The target is an SH3b domain-containing protein from Desulfobacter hydrogenophilus, and the sequence used may represent a single domain of it.

Target sequence: MVVAPPTLIAAQQNNELRTVTCKGEVAVAADTLNVRSGPGMAFKVTNLAYKGENLKIYQESDGWIYVELPSGKLGWVDKKFTRNIDQSPVG

The site centres on an exposed strand edge, target Leu17 to Thr21, and a neighbouring surface formed by Tyr58, Tyr66, Leu74 and Trp76. The starting design, a 74-residue minibinder, pairs its first strand with that edge through backbone hydrogen bonds.

Starting binder: QSTVWALIISKKQKDKIEKLMEDDSPNGFMARVKKIIKSINSLGFEELNAEKDEYILTMPPNEELLKFILKELQ

Predicted starting complex, target first:
């Protein structure tokens, strides 16, 4: 049974806005690391990051992390080509 | 600056934005985003609580961008 439109409309009004602080940082472990428009190899490369650069982490999805480059640009990188700054190497 | 904005969205809204982000045409969603923030940036996604249909769309702190995204989600 299709429910009444008012119920559907009410369900669509849950767009709360929050401010998110950086969750941590990783270092680029590869010589160069593709920064992409989305979390996967199918998404276009929009920027490059270079070995030793620190990336601020904001999100993670299926082995990809949403990061801020030193330039302030945002994008997705493959987590396996990064390493934790505050721990023994992982990755 | 160590902050971004996070918009709580549904799975349906997340799927819509993700599909729009794959369209790199000159008049597409990402072309408009690039014009608004005047930079090559991307949007972030995270699952908050899938059982409650709660996901996060992360973006640079920009009011014009927020207004544009909210319009696309309506």
């Amino acid at each position: 049974m299709v429910v009444a439109p008012p119920t559907l409309i009410a369900a669509q009004q849950n767009n709360e806005l929050r401010t998110v602080t950086c969750k941590g940082e990783v270092a680029v472990a590869a010589d160069t690391l593709n920064v992409r428009s989305g979390p996967g190899m199918a998404f276009k490369v929009t920027n490059l990051a270079y070995k030793g650069e620190n990336l601020k982490i904001y999100q993670e999805s299926d082995g990809w992390i949403y990061v801020e480059l030193p330039s302030g640009k945002l994008g997705w990188v493959d987590k396996k080509f990064t390493r934790n700054i505050d721990q023994s190497p992982v990755g | 600056q160590s902050t971004v904005w996070a918009l709580i969205i549904s799975k349906k809204q997340k799927d819509k934005i993700e599909k729009l982000m794959e369209d790199d045409s000159p008049n597409g969603f990402m072309a408009r985003v690039k014009k608004i923030i005047k930079s090559i940036n991307s949007l972030g996604f995270e699952e908050l609580n899938a059982e409650k249909d709660e996901y996060i769309l992360t973006m640079p702190p920009n009011e014009e961008l927020l207004k544009f995204i909210l319009k696309e989600l309506q």

All structures and binding outcomes here are computed predictions, with no experimental measurement behind them. Mutations always refer to the binder, and each variant is compared with the current lead.

In S39V+P60Q, the original Ser39 grazes target Lys73 and Pro60 rests on target Leu74. The modelled interface improves, making this the current lead. Val39 lightly touches target Ser71 to Lys73, while Gln60 keeps the Leu74 contact and hydrogen-bonds to the backbone of target Gly72. That bond, which proline cannot donate, may contribute.

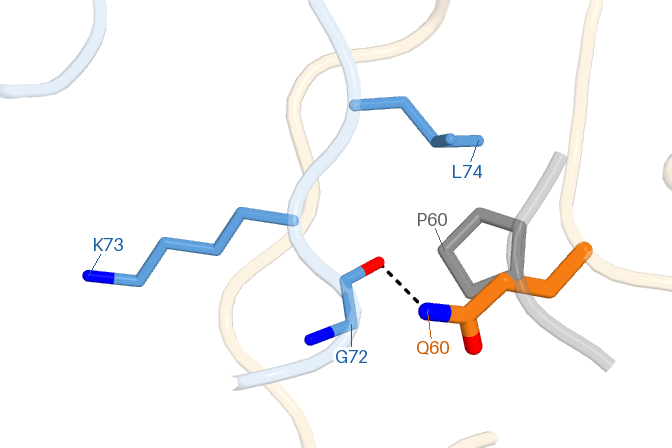
P60Q near target Gly72, Lys73 and Leu74, with the old side chain gray, the new one orange and target residues blue. In every panel, a dashed line is a polar contact in that particular model; only those that persist from model to model count as bonds in the text.

S2T+L70S replaces a serine bonded to target Lys56 and Cys22, and a leucine lying against target Ile9, Ala10, Gln13 and Asn15. Computed binding goes down. Thr2 retains only the Cys22 backbone pairing and Ser70 makes little contact, so lost packing at either position could be responsible.

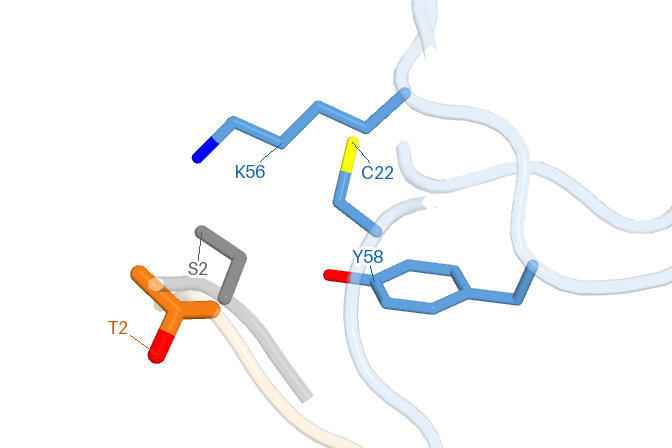
S2T beside target Cys22, Lys56 and Tyr58.

E22V+L43Q+E63L alters Glu22, which lacks steady contacts, Leu43, which brushes target Tyr66, and Glu63, which meets target Ile9. Predicted binding is essentially unchanged, and the lead stays. Val22 remains unengaged, Gln43 makes only glancing contacts, and Leu63 shifts to target Pro6, apparently an even exchange.

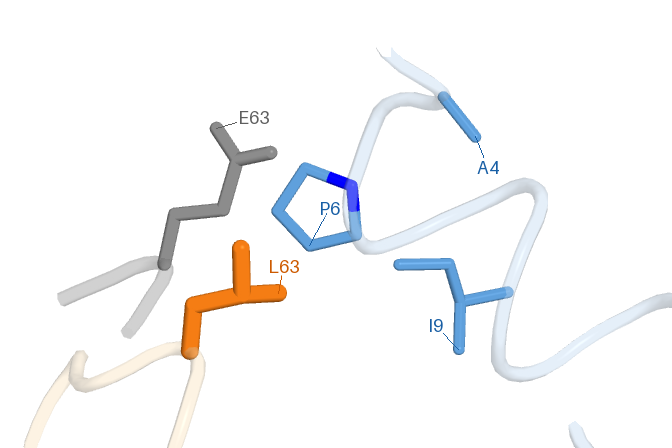
E63L with target Ala4, Pro6 and Ile9.

Binder Val4 sits in the paired strand against target Tyr58 and Leu74, and binder Ser42 skims Leu74. Replacing both, V4Y+S42V is a far poorer predicted binder. Tyr4 keeps its backbone pairing but exchanges target Leu74 for Val20 and Tyr66, while Val42 remains marginal. The ring may be too large for the space valine fills.

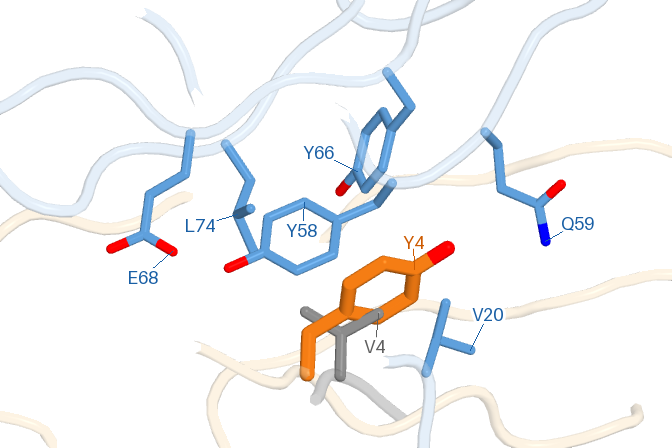
V4Y among target Val20, Tyr58, Gln59, Tyr66, Glu68 and Leu74.

S2P+I8T+T58W changes Ser2, by target Cys22 and Lys56, Ile8, against target Glu16 and Arg18, and Thr58, against target Tyr66. The modelled interaction gets stronger, and all three mutations are carried forward. Pro2 packs against Cys22 and Lys56, and Thr8 preserves the backbone bonds while leaving Arg18. Trp58 spreads over target Val20, Gln59, Tyr66 and Trp76. Its broad ring plausibly helps, although its contribution is not isolated.

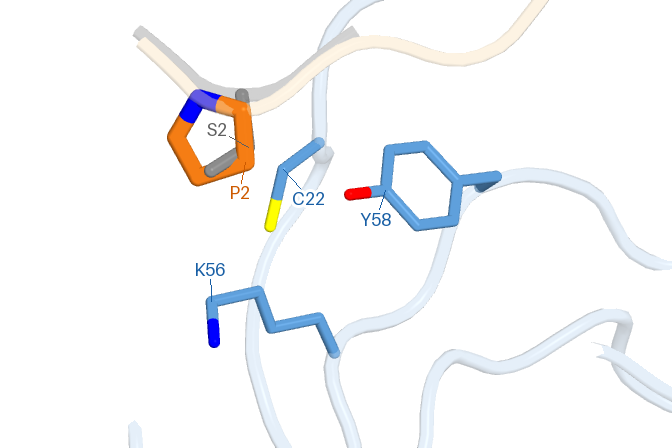
S2P next to target Cys22, Lys56 and Tyr58.

Binder Glu22 now forms a salt bridge with target Lys44, and binder Glu46 lies on target Trp76. With E22R+E46D, computed binding holds level and the lead is retained. Arg22 loses the bridge and Asp46 still reaches Trp76, suggesting that the charge pair is dispensable.

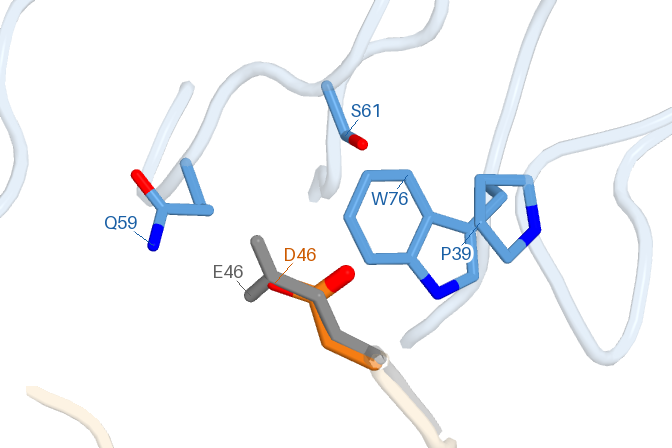
E46D near target Pro39, Gln59, Ser61 and Trp76.

E22G+L73F replaces the same bridging glutamate and a leucine that grazes target Gln13. The prediction again hardly moves, so neither is kept. Gly22 and Phe73 have no steady contacts, consistent with peripheral roles.

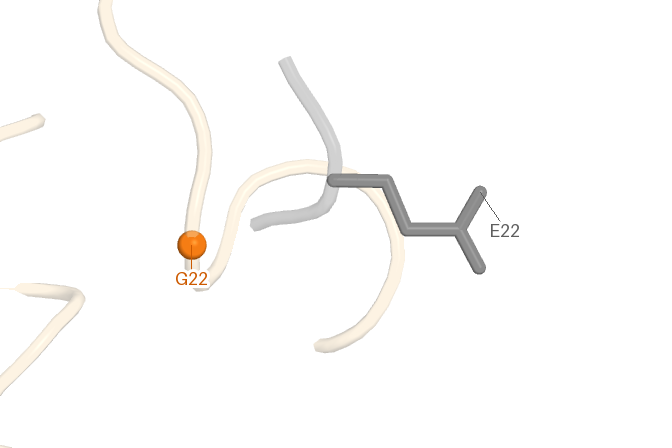
E22G, with the old binder overlaid on the new pose and no target residue close enough to draw.

V39I+L66M+L73V exchanges hydrophobic residues: Val39 by target Gly72 and Lys73, Leu66 on target Pro6 and Leu17, and Leu73 near target Gln13. The modelled interface is comparable, leaving the lead in place. Ile39 keeps both partners, Met66 keeps Leu17, and Val73 loses contact. These conservative changes seem to preserve enough packing.

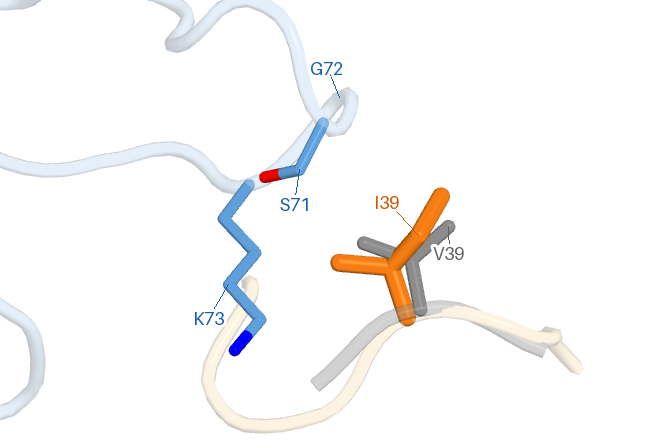
V39I alongside target Ser71, Gly72 and Lys73.

In T3L+L43F+K67L, the old Thr3 contacts target Thr19 and Val20, Leu43 brushes target Tyr66, and Lys67 is unengaged. Predicted binding stays about the same, as does the lead. Leu3 spans target Thr19 and Thr21, Phe43 remains marginal, and Leu67 reaches target Pro6. Losing the hydrogen bond from binder Trp5 to Thr19 may offset any gain.

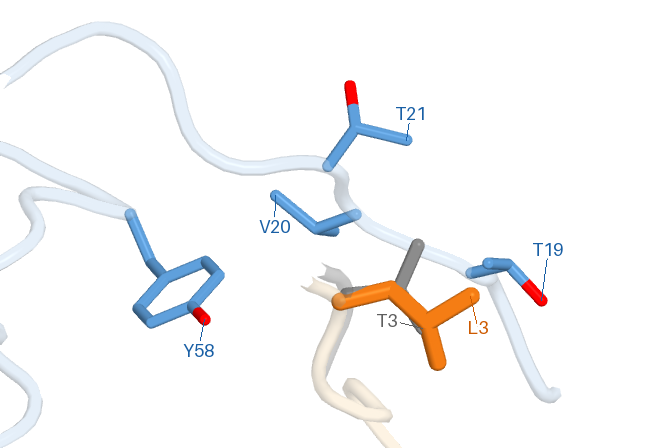
T3L over target Thr19, Val20, Thr21 and Tyr58.

I9V+V39R+N41K replaces Ile9, just touching target Asn15, Val39, against target Gly72 and Lys73, and Asn41, hydrogen-bonded to the backbone of target Thr46. This variant is predicted to bind more weakly. Val9 changes little, but Arg39 loses contact, Lys41 moves to Gly72, and binder Phe45 loses its backbone bonds to target Ser37 and Trp76. Positive charge near Lys73 may displace the loop.

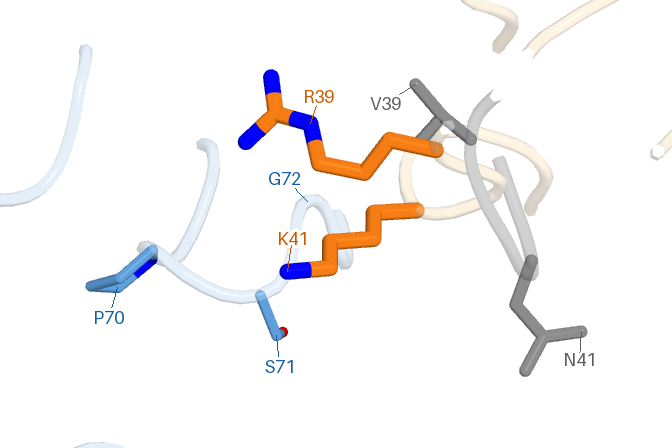
N41K and V39R near target Pro70, Ser71 and Gly72, with the old binder overlaid on the new pose.

V4Y+E46W+Q60M revisits Val4, against target Tyr58 and Leu74, together with Glu46 on target Trp76 and Gln60, now barely reaching Leu74. The modelled interface deteriorates sharply. Tyr4 keeps its neighbours and hydrogen-bonds to target Glu68, Trp46 makes a backbone bond to Trp76, and Met60 disengages. Both variants containing Tyr4 fare badly, which casts suspicion on its bulk without proving it responsible.

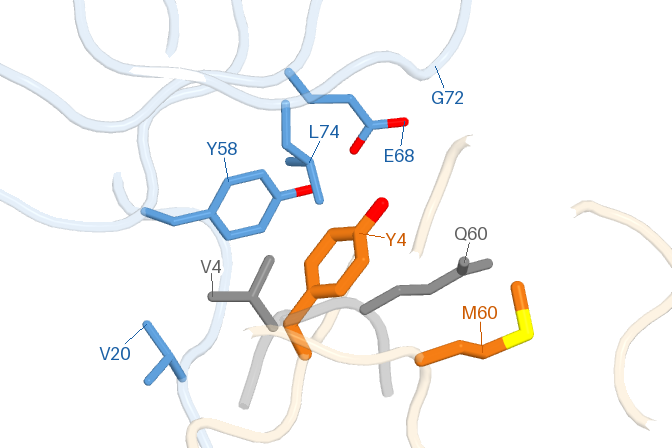
V4Y and Q60M with target Val20, Tyr58, Glu68, Gly72 and Leu74.

N49D+L73I changes Asn49, which has no steady partner, and Leu73, at the edge of target Gln13. Computed binding goes up, and the variant becomes the current lead. Asp49 remains unengaged, Ile73 grazes target Gln13 and Asn15, and binder Glu46 gains a hydrogen bond to target Gln59. The mutated residues' own contacts do not explain the gain.

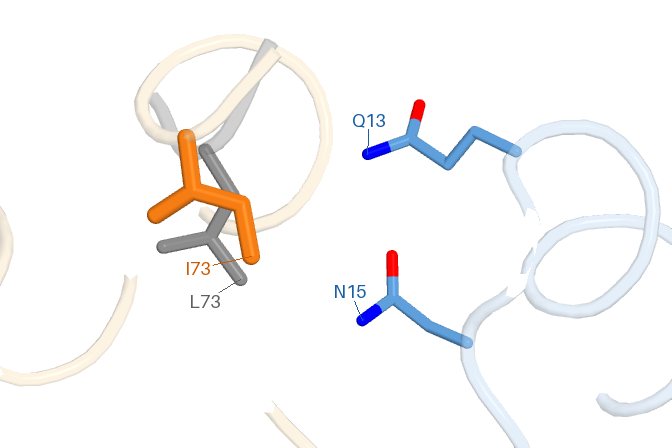
L73I beside target Gln13 and Asn15.

Binder Trp58 covers target Val20, Gln59 and Tyr66, while binder Leu66 meets target Pro6 and Leu17. Under W58Y+L66F, the modelled interaction gets weaker. Tyr58 of the binder loses Val20 and Phe66 loses Pro6. Since Met66 also lost Pro6 without evident cost, the smaller ring at position 58 is a plausible cause.

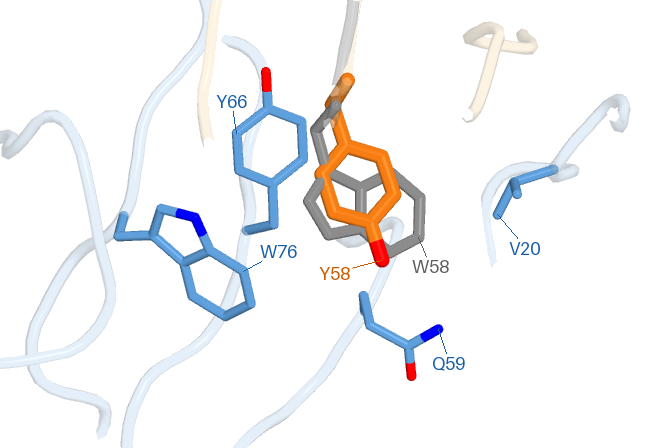
W58Y against target Val20, Gln59, Tyr66 and Trp76.

T3I+I40G+K67E replaces Thr3 on target Thr19, Ile40 skimming target Lys73, and Lys67 on target Ile9. The result is a better predicted binder and takes over as lead. Ile3 adds target Thr21, Gly40 stays marginal, and Glu67 loses contact. Binder Trp58 gains a backbone bond to target Tyr66, and binder Gln60 regains target Gly72. Leu3 reached the same threonines without a net gain, so isoleucine's strand preference or the accompanying mutations may matter.

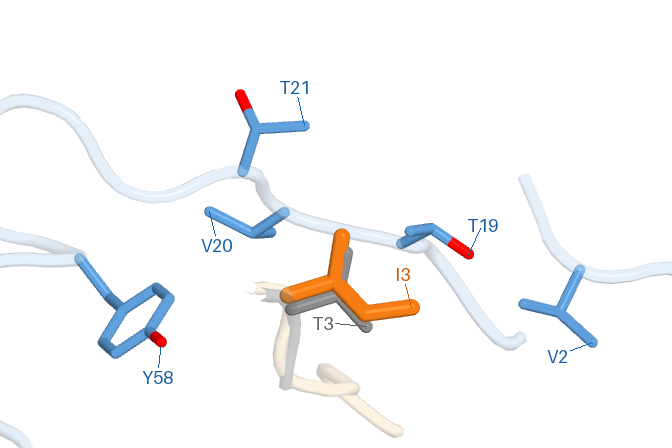
T3I with target Val2, Thr19, Val20, Thr21 and Tyr58.

M21L+Q60R changes Met21, which brushes target Lys44, and Gln60, which engages target Gly72 and Leu74. Computed binding goes down steeply. Leu21 loses contact, whereas Arg60 retains both partners, and the bonds from binder Glu46 to target Gln59 and binder Trp58 to target Tyr66 disappear. Arginine's length or charge may disturb this region, though the contacts scarcely explain so large a drop.

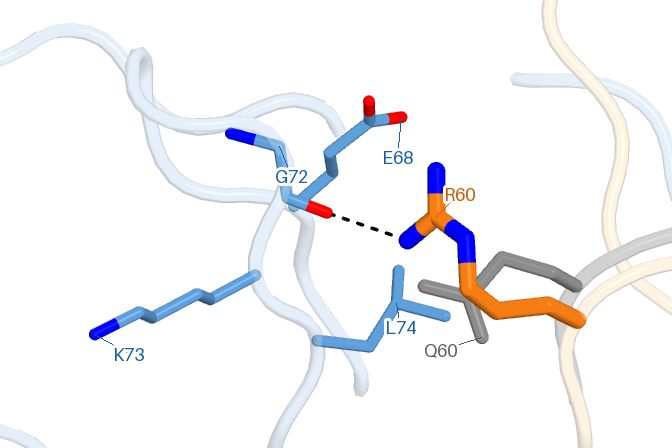
Q60R near target Glu68, Gly72, Lys73 and Leu74.

P2Y+I3Y replaces Pro2, against target Cys22 and Lys56, and Ile3, across target Thr19 and Thr21. The modelled interface is about as good, and the lead stands. Tyr2 keeps the backbone pairing and Lys56 contact, and Tyr3 keeps both threonines, suggesting that these positions have room for rings.

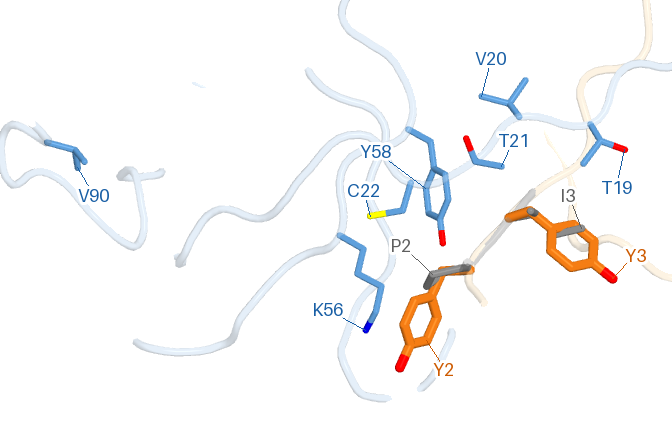
P2Y and I3Y with target Thr19, Val20, Thr21, Cys22, Lys56, Tyr58 and Val90.

The best design is thus the lead established by T3I+I40G+K67E. It is predicted to bind much more tightly than the starting design, with a confidently modelled interface.

Final binder: QPIVWALTISKKQKDKIEKLMEDDSPNGFMARVKKIIKVGNSLGFEELDAEKDEYILWMQPNEELLEFILKEIQ

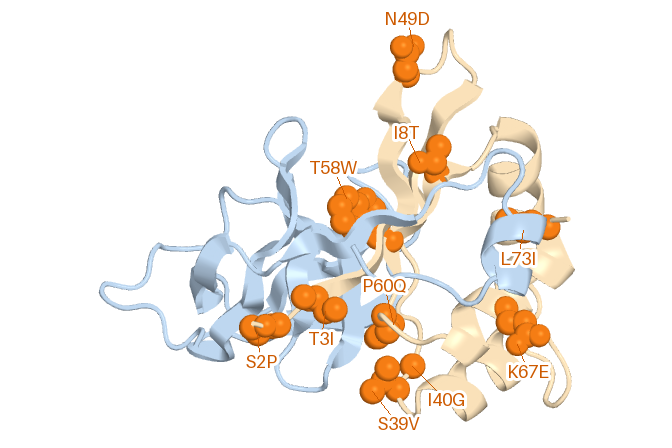
The final complex, with the target pale blue, the binder pale orange and side chains that differ from the start as orange spheres.

The predictions favor a binder whose positions 2, 4, 6 and 8 pair through the backbone with target Cys22, Val20, Arg18 and Glu16. Positions 2 and 3 suit proline and isoleucine but tolerate tyrosine, whereas position 4 appears to need a compact hydrophobic side chain against target Tyr58 and Leu74. Beside the strand, the favored residues are a broad tryptophan at 58, covering target Val20, Gln59 and Tyr66, and a neutral glutamine at 60, bonding to target Gly72. Leucines at 66 and 70 supply packing against target Leu17 and Asn15, while the salt bridge from position 22 seems optional. With the caveat that each was tested alongside other mutations, the changes to avoid are tyrosine at 4 or 58, arginine or methionine at 60, serine at 70, and positive charges at 39 and 41.